User: What surface of the target, a DUF3757 domain-containing protein from Thalassotalea, does this 89-residue minibinder cover?

Target: MKTINKTMHWILLGSALSLSITTHAFENSYLCQIEHQTGFIYHIDQKSWQINASDEIRVAYKITVNQTGANLDKYPYQWVNAEDNAFLGFCTDFDLDAQMSCKGLGKLEFHKDTKRFLFVNDKGYVPYNSPRPKYYIADSQSPAPTMEIGTCKQI

Starting binder: MKFQEIVKALVDFLIELSDEDLDERDEFAMRRGYNLVFRAQQADPDDAEEREEIKEEIEDVLDEIEEDIESFSPEAQEAFDELRELLEA

A model of the two together, with the target as the first chain:
Amino acid sequence: MKTINKTMHWILLGSALSLSITTHAFENSYLCQIEHQTGFIYHIDQKSWQINASDEIRVAYKITVNQTGANLDKYPYQWVNAEDNAFLGFCTDFDLDAQMSCKGLGKLEFHKDTKRFLFVNDKGYVPYNSPRPKYYIADSQSPAPTMEIGTCKQI
Amino acid sequence: MKFQEIVKALVDFLIELSDEDLDERDEFAMRRGYNLVFRAQQADPDDAEEREEIKEEIEDVLDEIEEDIESFSPEAQEAFDELRELLEA
């Protein structure tokens, strides 16, 4: 029975340390839900730009600790697609006005106290001849001008 | 650790590109770069073939942008050169 007791002792110590670390990490994550969207989308079959607006509430983004290790002083957070964790960009810490700014594949502003966010993408139209073919990576949808508003909650 | 340094340099380059006025080709190359950051985050650290594939695709992104790099900010040019140097070391 000596070997089993020693193994159990080490496992229990490891578990206690893990609990302390996980508690600290949860205070720095946000889940963002789109409540309203307006913008444009290119319909490949119709070969035309059309209005794309929605009031459908959906979870869209997560803001988490920057896991790339790069530029942590300026960008301590990253933002990702909430569904598949696809990397979308980098976020500042909250400033004195409780505002966080994200940039990358679009721009996102988040206010900690109101819990409101604004997403804007202005790419995909003006200097573009046509939407890209489907073979571009992460581009089942070409970028399109759009704006989204909603709320984030701490998770 | 050399692979991790390459990924960090890619992120630094993408940060500088996000401030540039990119044409369609460069915009899609930048978006490929964002996907490569995601793939690098998911990569098995012990899978050398996967790491080499990611490095080759980073080089492809740089090759696409190289024609226009001299029109970008000094900060973007420096980040480009630093990333290229790491890939070739």

Model: It covers a short stretch of strand and the surrounding loops. Binder helix 1 lies by the target's Ala70, Tyr75 and Lys103, while helix 2 crosses Phe87 through Phe90 and Leu105, reaching Tyr128. All structures and binding outcomes here are computed, not measured.

User: The binder's Phe72 sits in a loop, with no lasting target contact. Does Phe72Tyr leave affinity intact?

Model: No, predicted affinity drops. Tyr72 makes no lasting contact either. The binder's Asp12 loses its hydrogen bond to the target's Asn71, and Phe28 leaves the target's Asp139, but how this mutation causes that is unclear.

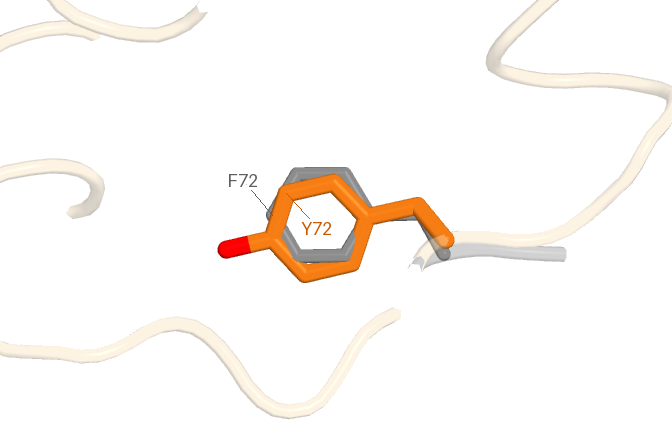
Phe72Tyr, with no target residue near enough to draw; close-ups show old side chains gray, new ones orange and target residues blue. The close-ups each come from a single predicted structure, whose polar contacts are dashed; the discussion ignores those that don't recur across predictions.

User: Lys8, in helix 1, rests on the target's Gly69 and Ala70. Does Lys8Tyr make a better or worse binder?

Model: A worse one, as modelled. Tyrosine touches the same pair, so the contacts explain little. Perhaps a flexible, charged chain suits this loop better than a rigid ring.

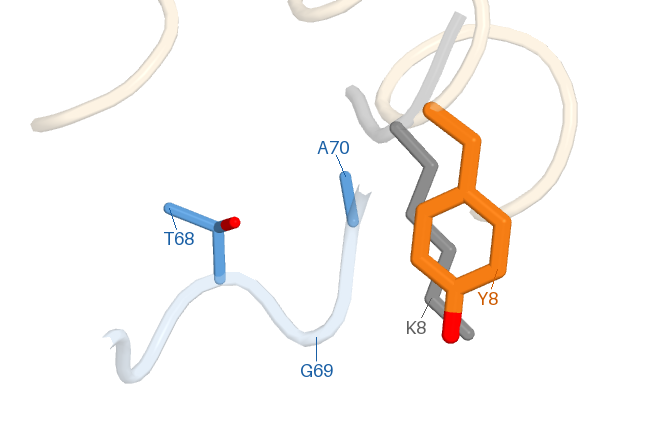
Lys8Tyr beside the target's Thr68, Gly69 and Ala70.

User: In helix 2, Glu24 meets the target's Tyr128, and Glu27 meets Lys123 and Tyr128. Are Glu24Arg and Glu27Lys together a help or a hindrance?

Model: A major predicted hindrance, leaving no reliable binding arrangement. Reversing two negative charges near the target's Lys123 and Arg132 plausibly creates repulsion, though neither mutation can be blamed individually.

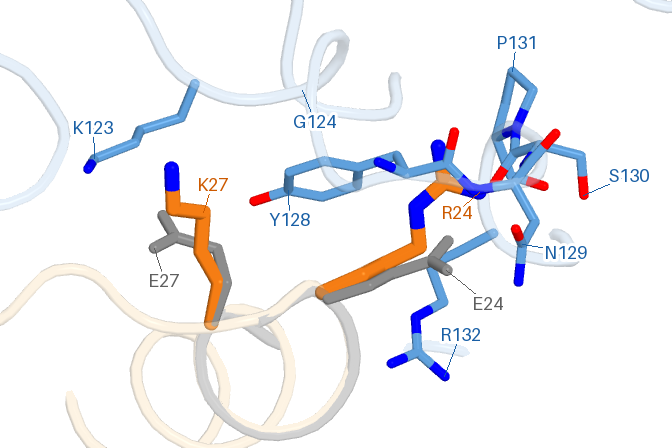
Glu24Arg and Glu27Lys laid onto the earlier pose, near the target's Lys123, Tyr128 and Arg132.

User: Arg31 lies against the target's Leu105 and Pro143. Suppose Arg31Ile were present. Would the binder be poorer?

Model: Yes, it is predicted to be. Isoleucine keeps Leu105 but trades Pro143 for Tyr136. Arginine's long chain probably spans this patch better than a short, branched one.

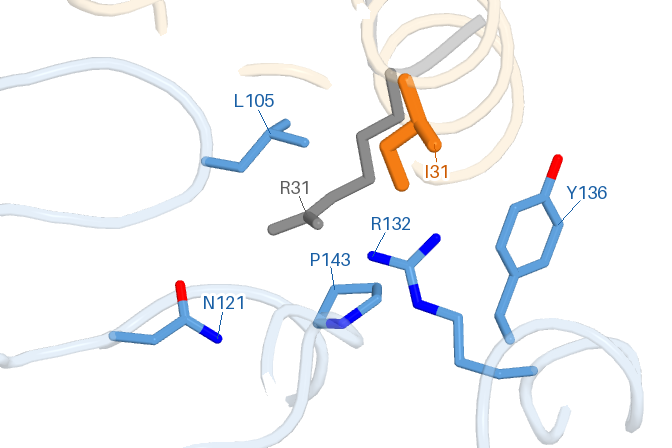
Arg31Ile among the target's Leu105, Tyr136 and Pro143.

User: Tyr34 covers the target's Phe87 through Phe90, plus Gly104 and Leu105. Is binding lower or higher after Tyr34His?

Model: Essentially the same in the prediction, and the baseline stays. Histidine keeps Phe87, Gly104 and Leu105 and hydrogen-bonds to the backbone of Leu88. That bond may offset the smaller ring's reduced coverage and the hydrogen bonds lost at binder Asp12 and Gln41.

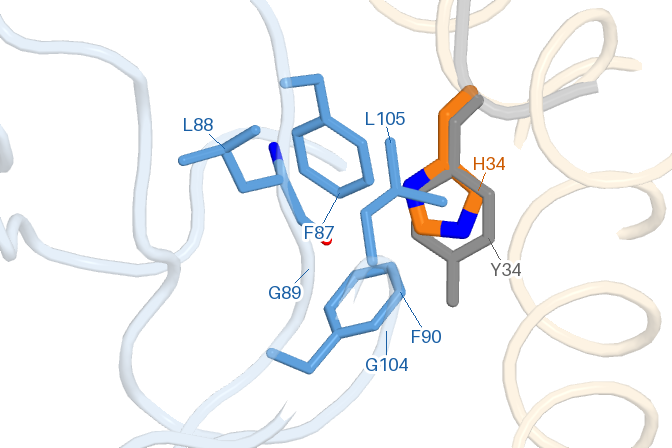
Tyr34His against the target's Phe87 through Phe90, Gly104 and Leu105.

User: Back at Glu24, which touches the target's Tyr128, does Glu24Tyr alone weaken binding?

Model: Yes, by prediction. The ring settles on the target's Tyr136 and Pro143 instead, and binder Arg31 loses Pro143. It may compete with Arg31, and it also removes a charge that seems suited to this region.

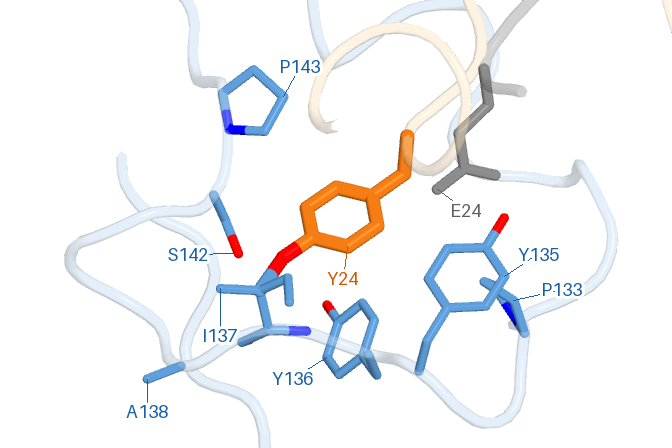
Glu24Tyr near the target's Tyr135, Tyr136 and Pro143.

User: Tyr34 covers the target's strand, and Gln41 hydrogen-bonds to its Gln78. Does affinity survive Tyr34Leu with Gln41Tyr?

Model: No, computed affinity falls sharply. Leu34 reaches only Phe87 and Leu105, while Tyr41 hydrogen-bonds to the target's Gln67. Losing a flat ring over the strand is a likely cause, but the pairing leaves that unproven.

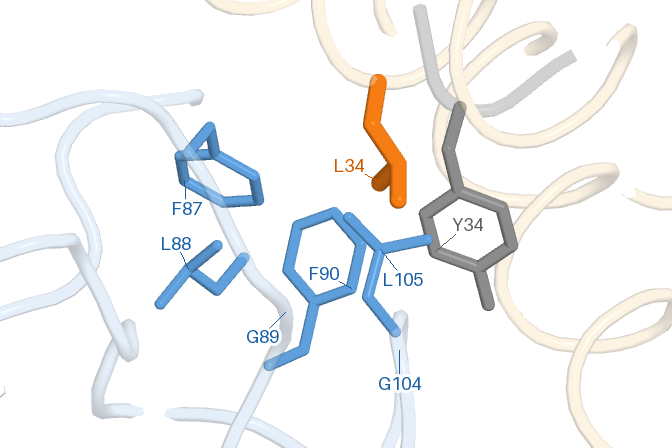
Tyr34Leu over the target's Phe87 through Phe90 and Leu105.

User: Is the binder better or worse with Tyr34Trp alone, at that same spot over the strand?

Model: Predicted to be much worse, with no dependable placement on the target. Since tyrosine and histidine both fit, the site probably accommodates a single ring but not tryptophan's fused pair.

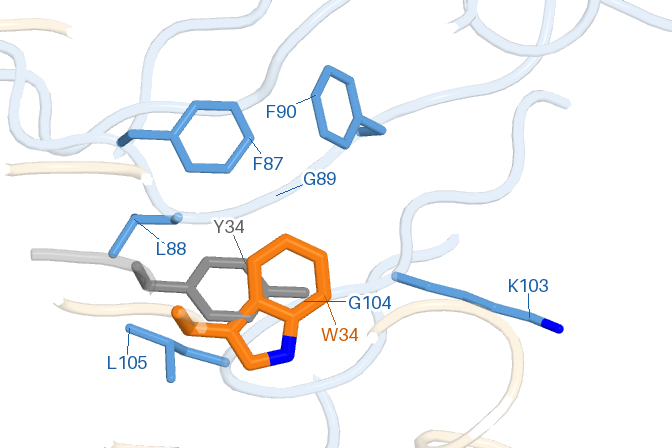
Tyr34Trp with the target's Phe87 through Phe90, Gly104 and Leu105.

User: Asp19, in helix 1, forms a salt bridge with the target's Lys103. What is the verdict on Asp19Gln?

Model: A hindrance to modelled binding. Neutral glutamine only grazes the target's Tyr75 and Lys103, suggesting that the charge pairing matters.

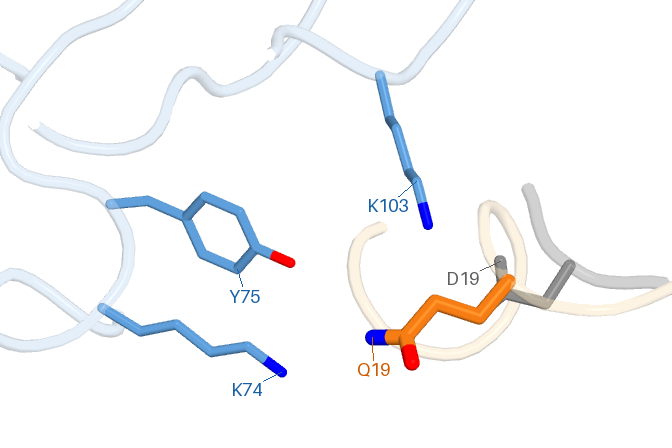
Asp19Gln near the target's Lys74, Tyr75 and Lys103.

User: Phe13 has no persistent target contact, and Gln41 bonds to the target's Gln78. Would Phe13Leu with Gln41Leu make a poorer binder?

Model: No, a better one by prediction, and both mutations enter the baseline. Leu13 stays off the interface, while Leu41 nestles against the target's Gln67, Thr68 and Phe87. Binder Ser18 also gains Gly104, though Tyr34 loses Phe87. Leucine's nonpolar packing may outweigh the lost hydrogen bond, but Leu13 could contribute indirectly.

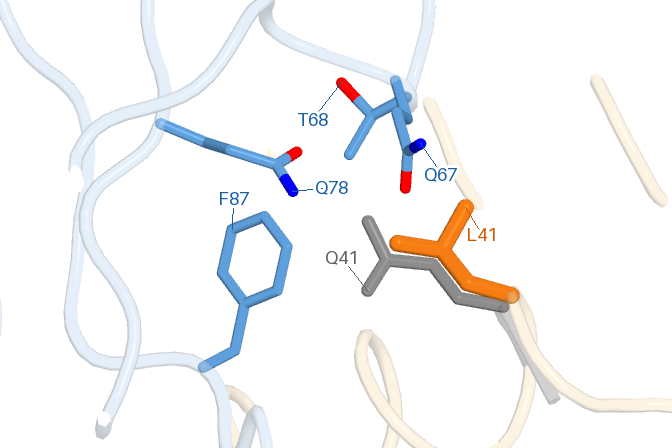
Gln41Leu among the target's Gln67, Thr68, Gln78 and Phe87.

User: Asp12 hydrogen-bonds to the target's Asn71, and Glu24 touches its Tyr128. Is binding lower or higher after Asp12Gln with Glu24Trp?

Model: Predicted binding is lower than the new baseline's. Gln12 keeps the bond, and Trp24 spreads over the target's Tyr128 and Pro133 through Tyr135, but binder Glu27 loses Lys123. Removing two negative charges may cost more than the ring adds; their separate effects are unknown.

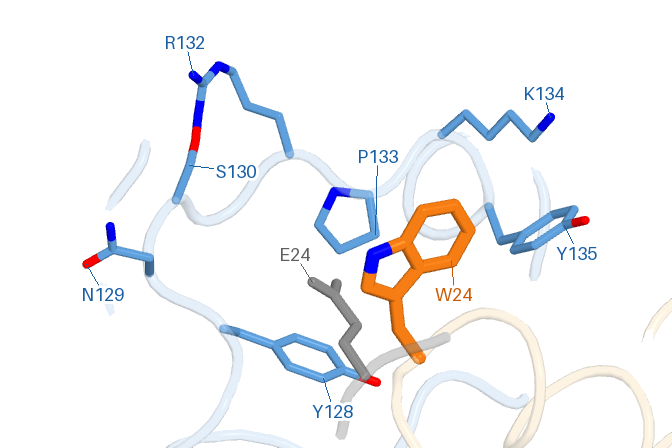
Glu24Trp beside the target's Tyr128, Pro133, Lys134 and Tyr135.

User: Ser18 touches the target's Gly104, and Met30 just brushes Gly104 and Leu105. Does Ser18Gln with Met30Asn weaken binding?

Model: It is predicted to. Gln18 hydrogen-bonds to the backbone of the target's Lys103, while Asn30 hardly reaches Leu105. The contacts give no clear cause, though extra bulk at 18 or lost nonpolar character at 30 could matter.

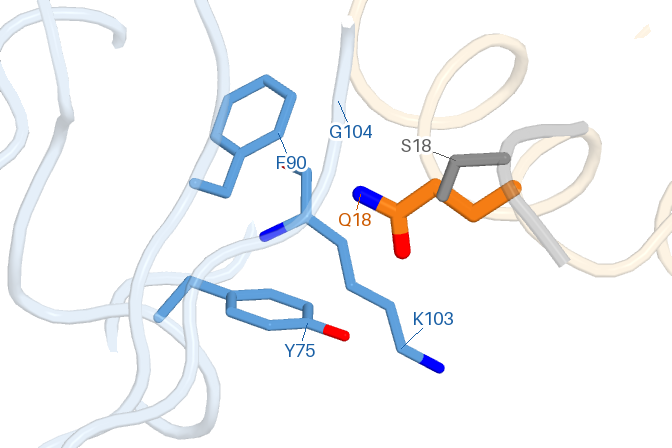
Ser18Gln near the target's Tyr75, Phe90, Lys103 and Gly104.

User: Ile15 sits against the target's Asn71, Tyr75 and Phe90. Does Ile15Val preserve affinity?

Model: No, expected affinity declines. Valine keeps both aromatic partners but loses Asn71, and binder Ser18 and Leu41 each lose a contact. One carbon shorter, it probably underfills this space.

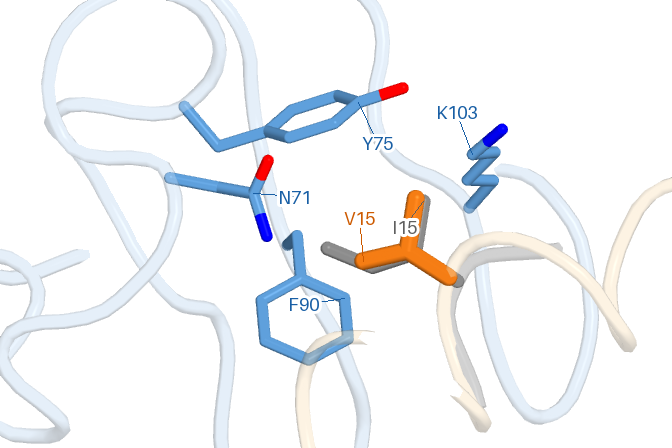
Ile15Val among the target's Asn71, Tyr75 and Phe90.

User: Asp12 bonds to the target's Asn71, and Leu41 contacts its Gln67, Thr68 and Phe87. Is the design with Asp12Leu and Leu41Gly better or worse?

Model: Far worse in the prediction, and the binder sits differently. Leu12 lands on the target's Phe90, while Gly41 holds no stable contact. Two anchors disappear together, and glycine can also destabilize a helix, so either mutation could be responsible.

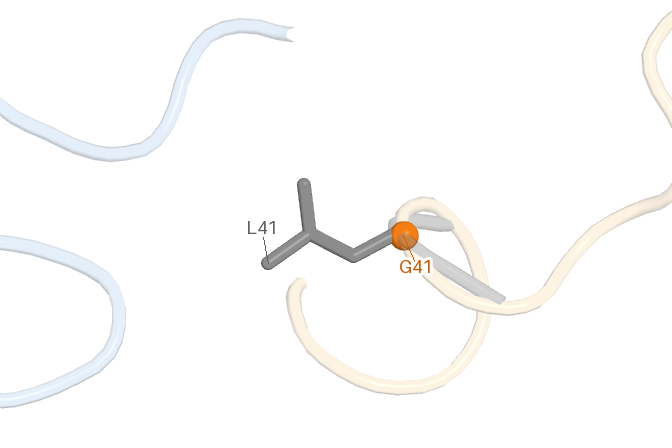
Leu41Gly, with the old binder laid onto the new pose and no target residue near enough to draw.

User: Val11 meets the target's Thr68, Ala70 and Phe90. Does Val11Ala help or hinder?

Model: It helps predicted binding and joins the baseline. Alanine keeps Thr68 and Phe90. Binder Asp12 now touches Ala70, Tyr34 regains Phe87, and Ile15 loses Asn71 but its backbone hydrogen-bonds to the target's Lys103. The smaller, helix-friendly residue may let helix 1 settle more snugly.

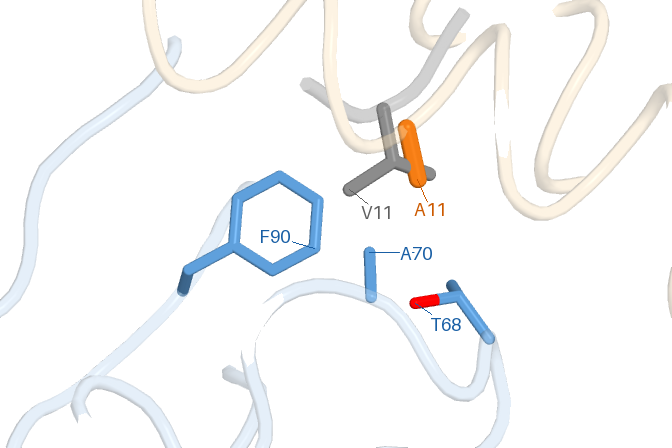
Val11Ala facing the target's Thr68, Ala70 and Phe90.

User: Ser18 now touches the target's Lys103, and Phe28 its Tyr135. Would Ser18Glu with Phe28Arg make the binder poorer?

Model: Yes, as computed. Glu18 contacts Lys103 and Gly104 without a salt bridge, Arg28 stays on Tyr135, and binder Tyr34 loses Phe90. Crowding at 18 or losing the ring at 28 might explain it.

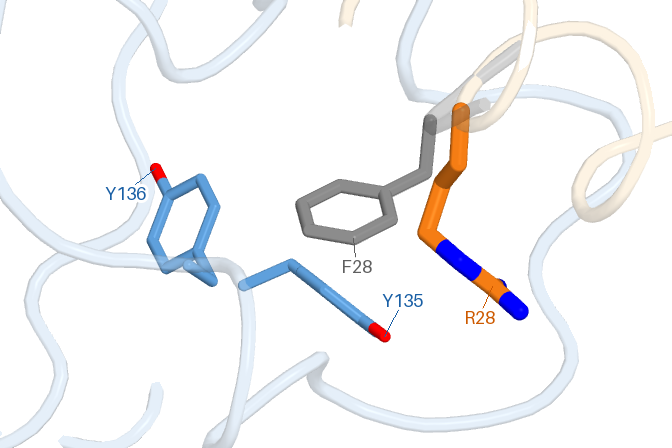
Phe28Arg beside the target's Tyr135 and Tyr136.

User: Which design is best overall, and what does this target want?

Model: The best carries Val11Ala, Phe13Leu and Gln41Leu. It is predicted to bind far better than the start, with a confidently modelled interface.

Final binder: MKFQEIVKALADLLIELSDEDLDERDEFAMRRGYNLVFRALQADPDDAEEREEIKEEIEDVLDEIEEDIESFSPEAQEAFDELRELLEA

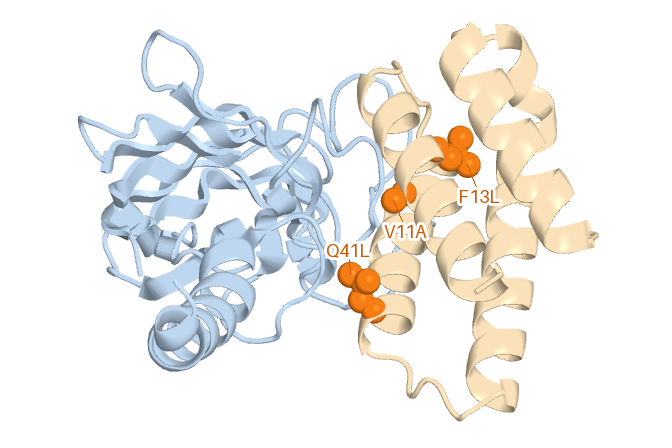
The final complex, with the target pale blue, the binder pale orange and mutated side chains as orange spheres.

On binder helix 1, the predictions favor Lys8 by the target's Gly69 and Ala70, a small alanine at 11, isoleucine at 15 against Tyr75 and Phe90, and a negative charge at 19 for Lys103.

On helix 2, they favor a single ring at 34 over the strand, tyrosine or comparably histidine, and the long Arg31 across Leu105 and Pro143. They also favor keeping Glu24 and Glu27 by Tyr128 and Lys123. Leu41 suits the Gln67 and Phe87 patch, though its gain is shared with Leu13. Val37 and Phe38 complete that edge but are untested.

They disfavor tryptophan at 34, tyrosine at 8 or 24, shortening 15 or 31, and neutralizing 19. More tentatively, since these come only in pairs, they argue against positive charges at 24 and 27, larger residues at 18, leucine at 34 and glycine at 41.